# Nanobody mutations at a corrinoid adenosyltransferase interface

Target, corrinoid adenosyltransferase: MGNRLSKIYTRTGDNGETGLADGRRVPKHHPRIEAMGAVDELNSHLGLLLAGLHEARSSALEEVIGVLAPIQHRLFDLGGELAMPEYRALNDAEVERLEQVIDRWNDELGPLKNFILPGGSRLVALAHLCRAQARNAERRCQQLNAEEPLEGAGLRYLNRLSDLLFVAARFIARRQGVDEILWQAAEKPA

Starting nanobody: QVQLVESGGGLVQAGGSLRLSCAASGFTFPNNVMAWYRQAPGKQRELVAAISSNGITNYADFVKGRFTISRGNAKNTVYLQMNSLSVEDTAVYYCATLVMLSISVGEIYWGQGTQVTVSS

Folding the sequences together gives this model.
């Protein structure tokens, strides 16, 4: 086994540049690098949400863990697609898997007639943070797509994942027995 | 340390076949894609074929139907079977893998390349 994997740093990026799979060296703010960074940030916060779910030690939340844990692996796969653009690891079956969970959880939740605010519990708030970060990762991938087209399932996956995380925040609140925070319009003067 | 060693290149007549091999070492549990790229003189390096750790394959549009990527898991070896070769396939062929510590922390490793020359 080589010692390369036990050394965390390489110094090749100290001048504000990094390498791409086609051999180019580009600024670290290149759209591909920004997209990879946004997906990494999303996946890191998903890890924090999962840690919080585990620490709750609640059988009511075990289904949420079972749904979210595999998503970290799929986001790593998306990272590989971004790093090697013609490579494909995600497919539409993974997008459909997210849709099936959304539908199943929505059946339990019932209709939402008011806008909700991100809050109610620490876990609910963190799920909404992950939702917002999924939308940011999608925007960065769309910026990349405008310059260098993305032909895999990655954009669809991120879009659907933000929908799943919205539903997950509601589902977590339900399973915790906590109220969601409903938006209230500013009141008219009396 | 990660090493990739290609073999199997050479001179072949148009319509002929070659099988490239890439022996990988220095990692024993890759969640890594293995890939073949090629570079003709004066052109950008381009993907030929890729295979994931779970066996999902994909091919550049120009090679579908003629080339087959496969991996021998026990030997950490990836293969490219190239059939129906044409002059446009003349290039240096590189084996590559992506080793990621995280989504945004990783490095692509390249072999030294093997020359494929297709004569008319």

The target site combined a helical surface (including M36, V39, D40, N43, F76, G79 and A83) with loops around A21 and from M84 to R88. The nanobody's CDR3 lay against the helices, while its framework, CDR1 and CDR2 met the loops. Numbering is sequential along each chain, not by an antibody scheme.

All structures and binding outcomes here were computed rather than measured. Each design was made from, and compared with, the best one so far, called the parent.

## M100T/I103Y

M100T/I103Y was predicted to bind about as well as the parent and was not kept. In CDR3, I103 had nestled among target M36, V39, D40, N43, L75, F76 and G79, whereas Y103 lay against target I8. T100 retained target F76 but lost G79. The pose shifted, and new contacts, including a backbone hydrogen bond from binder R45 to target D22, may have offset the losses.

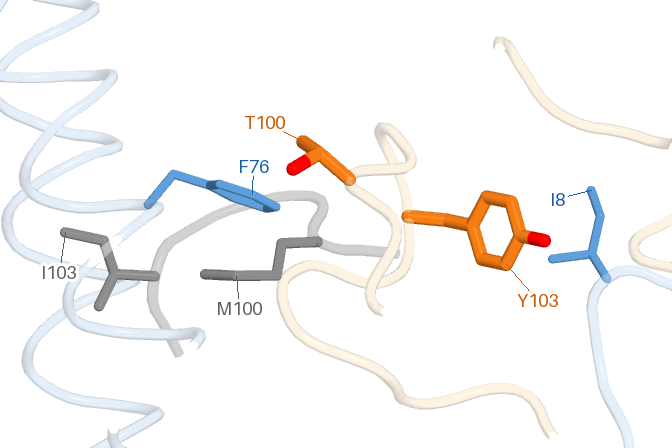
I103Y and M100T with target I8 and F76, the old binder laid onto the new pose (old side chains gray, new orange, target residues blue). Here and below, any dashes link polar atoms that lie close in one sampled model; the text counts only contacts that most of the models share.

## N58D/S104G

Applied to the parent, N58D/S104G strongly disfavored predicted binding and gave no reliable pose. N58 in CDR2 had hydrogen-bonded to the backbone of target E86 and R88, and S104 in CDR3 to target D40. Placing an acid near E86 and removing the serine hydroxyl could both have contributed.

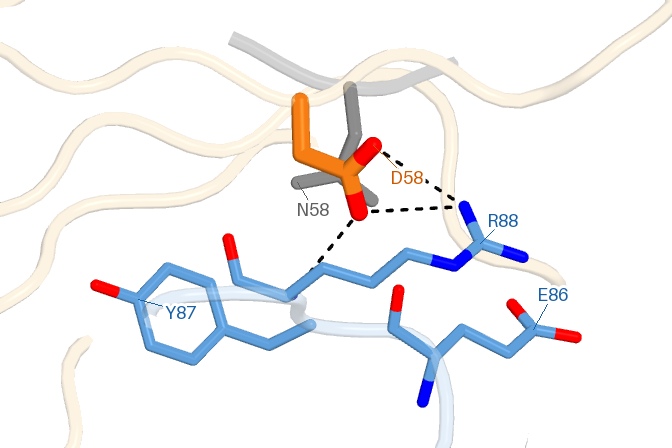
N58D with target E86, Y87 and R88.

## I56V/S104G/Y109R

I56V/S104G/Y109R worsened modelled binding. G104 kept the backbone hydrogen bond to target D40 but lost the side-chain one, a plausible cost. V56 still only grazed target R88, R109 packed against target L5, and binder I103 lost target L75.

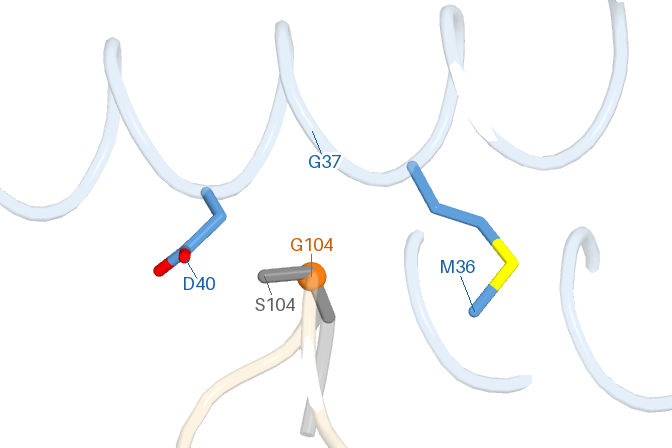
S104G with target M36, G37 and D40.

## F27R/S52E/I108T

F27R/S52E/I108T seemed to hurt predicted binding. R27 in CDR1 newly reached target L5, E52 in CDR2 added a hydrogen bond to target Y87, and T108 stayed against target A21. Binder N58, however, lost its bond to the target E86 backbone, which may have outweighed the gains.

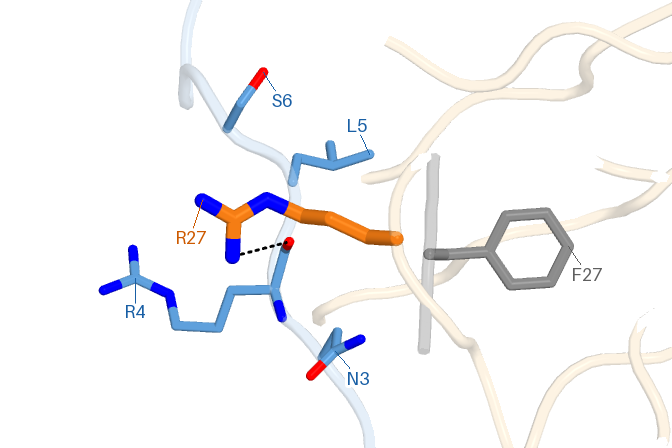
F27R with target N3, R4, L5 and S6, the old binder laid onto the new pose.

## L101E/S104T

L101E/S104T was predicted to bind more tightly and became the parent. L101 had only brushed target L5 and I8, whereas E101 packed against L5. T104 traded serine's hydrogen bonds to target D40 for packing against both M36 and D40, perhaps through its added methyl group. In the shifted pose, binder L98 gained target G80 and binder M100 gained target A83. Neither mutation was tested alone.

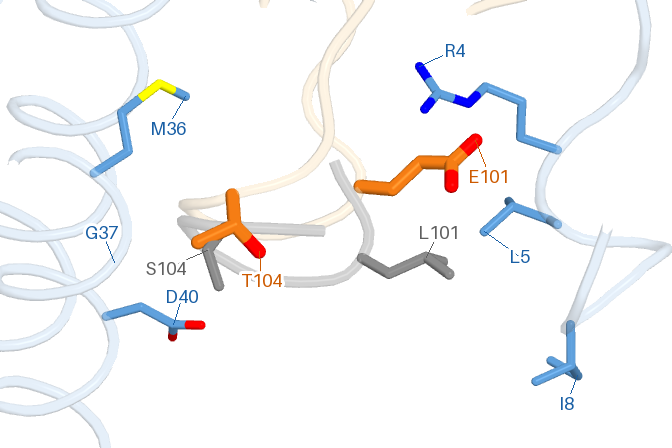
S104T and L101E with target R4, L5, I8, M36, G37 and D40.

## N58Y/M100Y/E101W

Applied to the new parent, N58Y/M100Y/E101W sharply disfavored computed binding, leaving no dependable pose. N58 had bonded to the target E86 backbone, M100 had covered target F76, G80 and A83, and E101 had met target L5. Three aromatic replacements may have been too bulky.

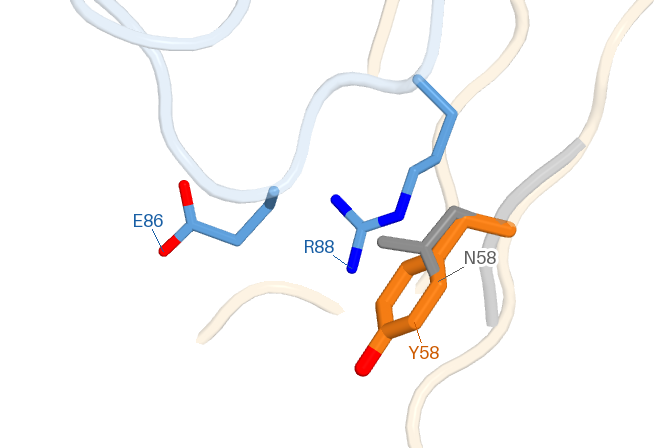
N58Y with target E86 and R88, the variant laid onto the parent's pose.

## I56W/E101D/S102V

I56W/E101D/S102V weakened predicted binding. D101 exchanged target L5 for a salt bridge with target R4, but W56 lost the isoleucine's packing against target R88 and N91, and V102 made no lasting contact. The pose shifted and binder I103 lost target V39 and D40, suggesting that the salt bridge did not repay the disturbed packing.

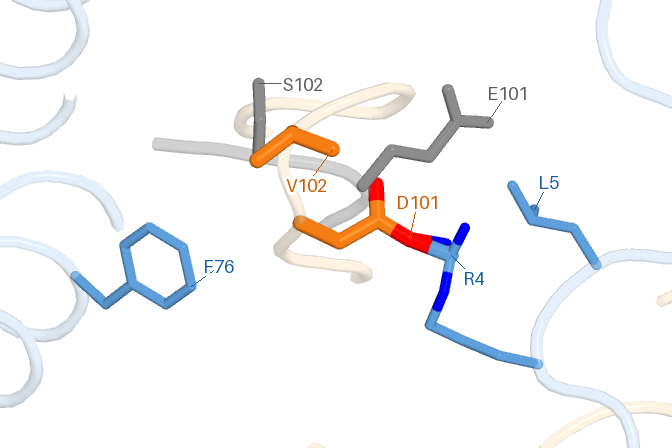
E101D and S102V with target R4, L5 and F76, the old binder laid onto the new pose.

## E101L/S102W/I108Y

E101L/S102W/I108Y appeared to hurt modelled binding badly, and the binder could not be placed reliably. I108 had packed against target A21, D22 and M84, with a backbone bond to A21, while S102 had skimmed target F76. Since L101 restored the starting residue, the two new aromatics were the likelier cause.

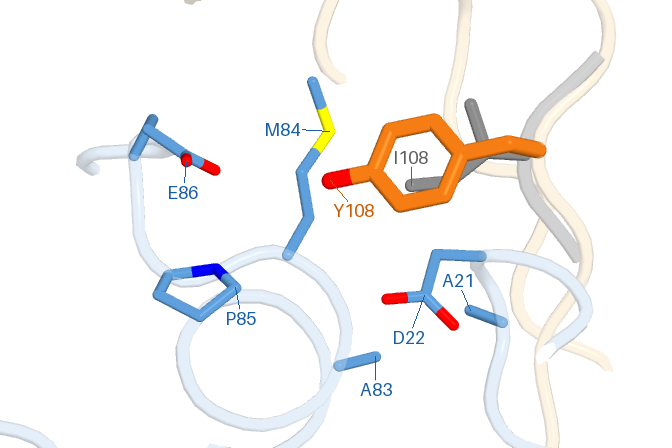
I108Y with target A21, D22 and A83 to E86, the variant laid onto the parent's pose.

## N58Q/G106A

N58Q/G106A was computed to be tighter than the parent and was carried forward. Q58 bonded to the backbone of both target E86 and R88, where the parent's N58 bonded only to E86, and it added packing against target Y87. The longer neutral amide may have spanned this loop better. A106 in CDR3 lost glycine's backbone bond to target R4 and made only light contacts, so its share was unclear.

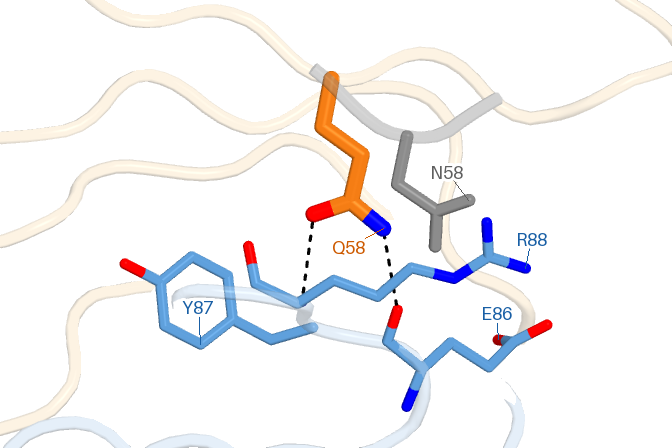
N58Q with target E86, Y87 and R88.

## E107V/I108N

Applied to this parent, E107V/I108N disfavored predicted binding. Position 107 remained peripheral. N108 kept the backbone bond to target A21 and gained a hydrogen bond to target Y87, but lost packing against A21 and D22, and binder Y37 left target M84. New polar contacts apparently did not replace the lost packing.

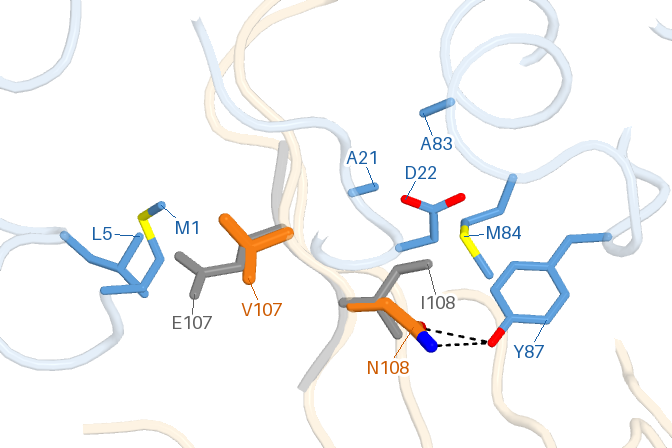
I108N and E107V with target residues including A21, D22, M84 and Y87.

## I103L/I108Y

I103L/I108Y greatly worsened modelled binding and yielded no trustworthy pose. Both isoleucines had been well packed, I103 against the target helices and I108 against target A21, D22 and M84. Tyrosine at 108 had now appeared in two large losses, although leucine's different branching at 103 may also have mattered.

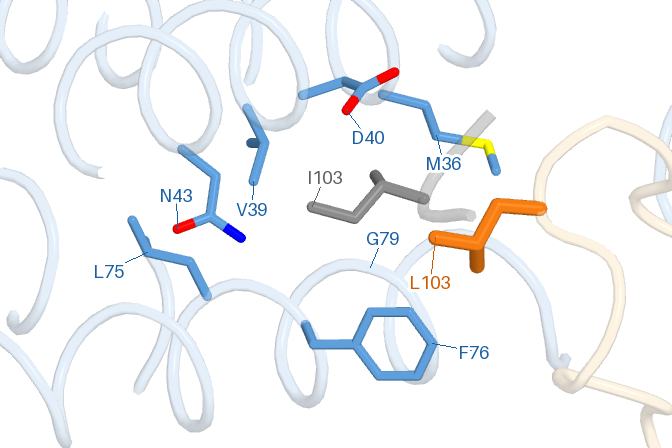
I103L with target M36, V39, D40, N43, L75, F76 and G79, the variant laid onto the parent's pose.

## M100L/I103R

M100L/I103R seemed to hurt predicted binding severely. R103 held none of the isoleucine's helical contacts, and L100 merely brushed target F76, where methionine had covered F76, G79 and G80. The pose shifted, plausibly because a long, charged side chain fitted poorly into the largely nonpolar recess.

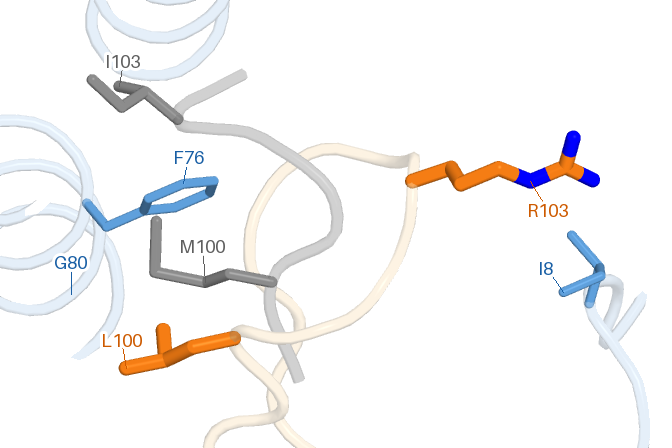
I103R and M100L with target I8, F76 and G80, the old binder laid onto the new pose.

## A35Y/E101R

A35Y/E101R was predicted to be far looser than the parent. In CDR1, A35 had scarcely reached target M84, whereas Y35 packed against M84 and Y87. R101 lost target L5, and binder Y37 lost its bond to the target P85 backbone. These modest changes did not explain the size of the drop.

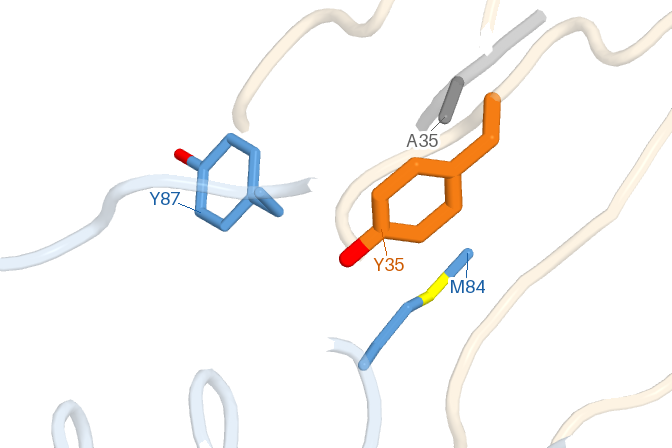
A35Y with target M84 and Y87.

## L98F/E107N

Applied to the parent, L98F/E107N strongly disfavored computed binding, with no reliable pose. L98 had fitted against target G80, A83 and M84, while E107 only grazed target R4 and A21. Crowding by the rigid phenyl ring was therefore the more plausible cause.

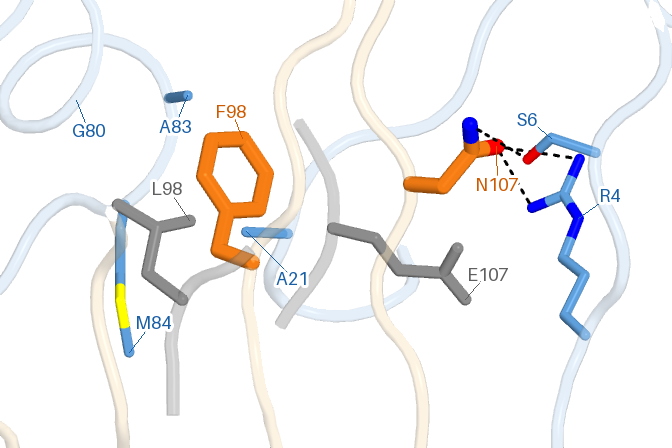
L98F and E107N with target R4, S6, A21, G80, A83 and M84.

## A35K/E101D

A35K/E101D greatly worsened predicted binding and left the pose uncertain. D101 shortened a side chain that had met target L5, and K35 put a long, charged one near target M84. Together with the tyrosine design, this suggested little room at 35, though both designs also changed 101.

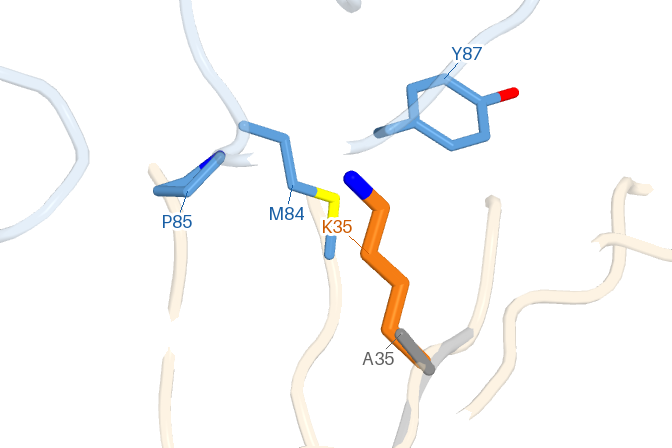
A35K with target M84, P85 and Y87, the variant laid onto the parent's pose.

## S53P/V99I/E107N

S53P/V99I/E107N seemed to help modelled binding and became the parent. Positions 53 (CDR2) and 99 (CDR3) had no stable target contact before or after, and N107 only brushed target A21. Binder Y37 switched its hydrogen bond from the target P85 backbone to E86, while binder E101 lost target L5. The contacts did not clearly explain the gain, which may have reflected loop shape. The presence of N107 here further implicated L98F in the earlier loss.

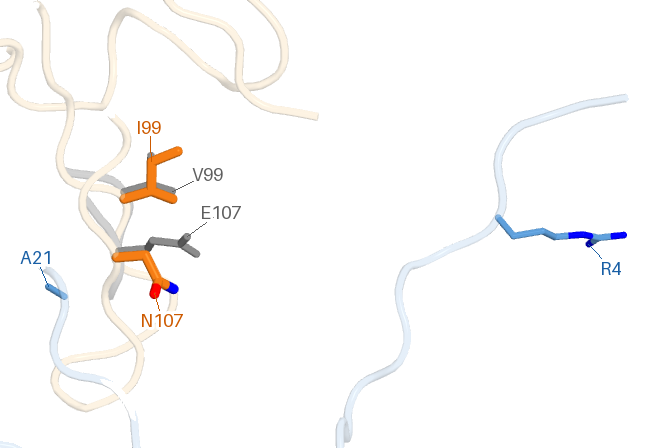
E107N and V99I with target R4 and A21.

## Q58N/M100R

Q58N/M100R was predicted to be looser than the parent. N58 still touched target R88 but lost both backbone hydrogen bonds, consistent with a benefit from glutamine's reach. R100 gained a bond to the target F76 backbone but lost G80, and binder I103 lost target M36. Either mutation could have been responsible.

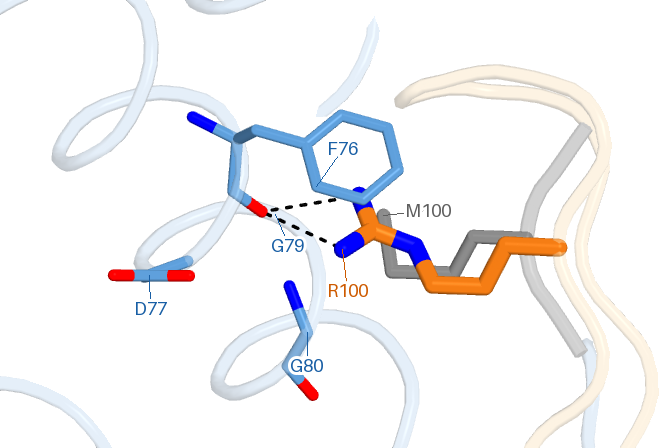
M100R with target F76, D77, G79 and G80.

## S53P/N58Q/V99I/L101E/S104T/G106A/E107N

The best design carried these seven mutations. It had a confidently modelled interface and was predicted to bind far better than the starting nanobody.

Final nanobody: QVQLVESGGGLVQAGGSLRLSCAASGFTFPNNVMAWYRQAPGKQRELVAAISPNGITQYADFVKGRFTISRGNAKNTVYLQMNSLSVEDTAVYYCATLIMESITVANIYWGQGTQVTVSS

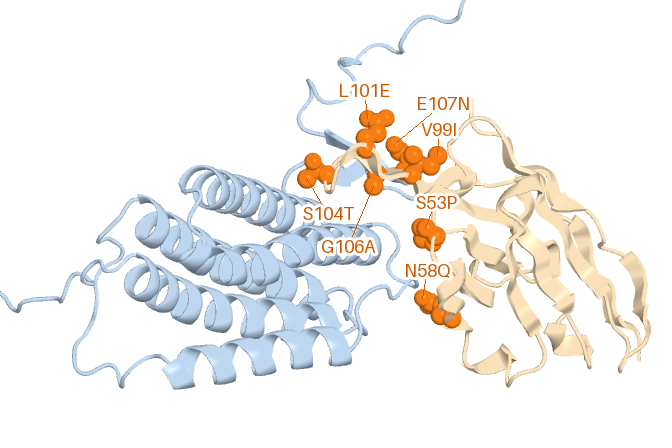
The final complex, with the target pale blue, the binder pale orange and side chains that differ from the start as orange spheres.

Against this target, the predictions favored a CDR3 with nonpolar anchors: I103 among target M36, V39 and F76, M100 and L98 along the target surface from F76 to M84, and I108 between target A21 and M84. They favored neutral hydrogen-bonding side chains alongside, with T104 at target D40, Q58 at the backbone of target E86 and R88, and framework Y37 at target E86. Binder V33 and A50 supplied small nonpolar surfaces for target Y87.

The predictions disfavored designs with aromatics at binder 98 or 108, polar residues at 108, large residues at 35, arginine at 100 or 103, aspartate or tyrosine at 58, or glycine at 104. Each of these was tested only in combination, but overall, new polar contacts seldom appeared to compensate for disturbing the nonpolar anchors.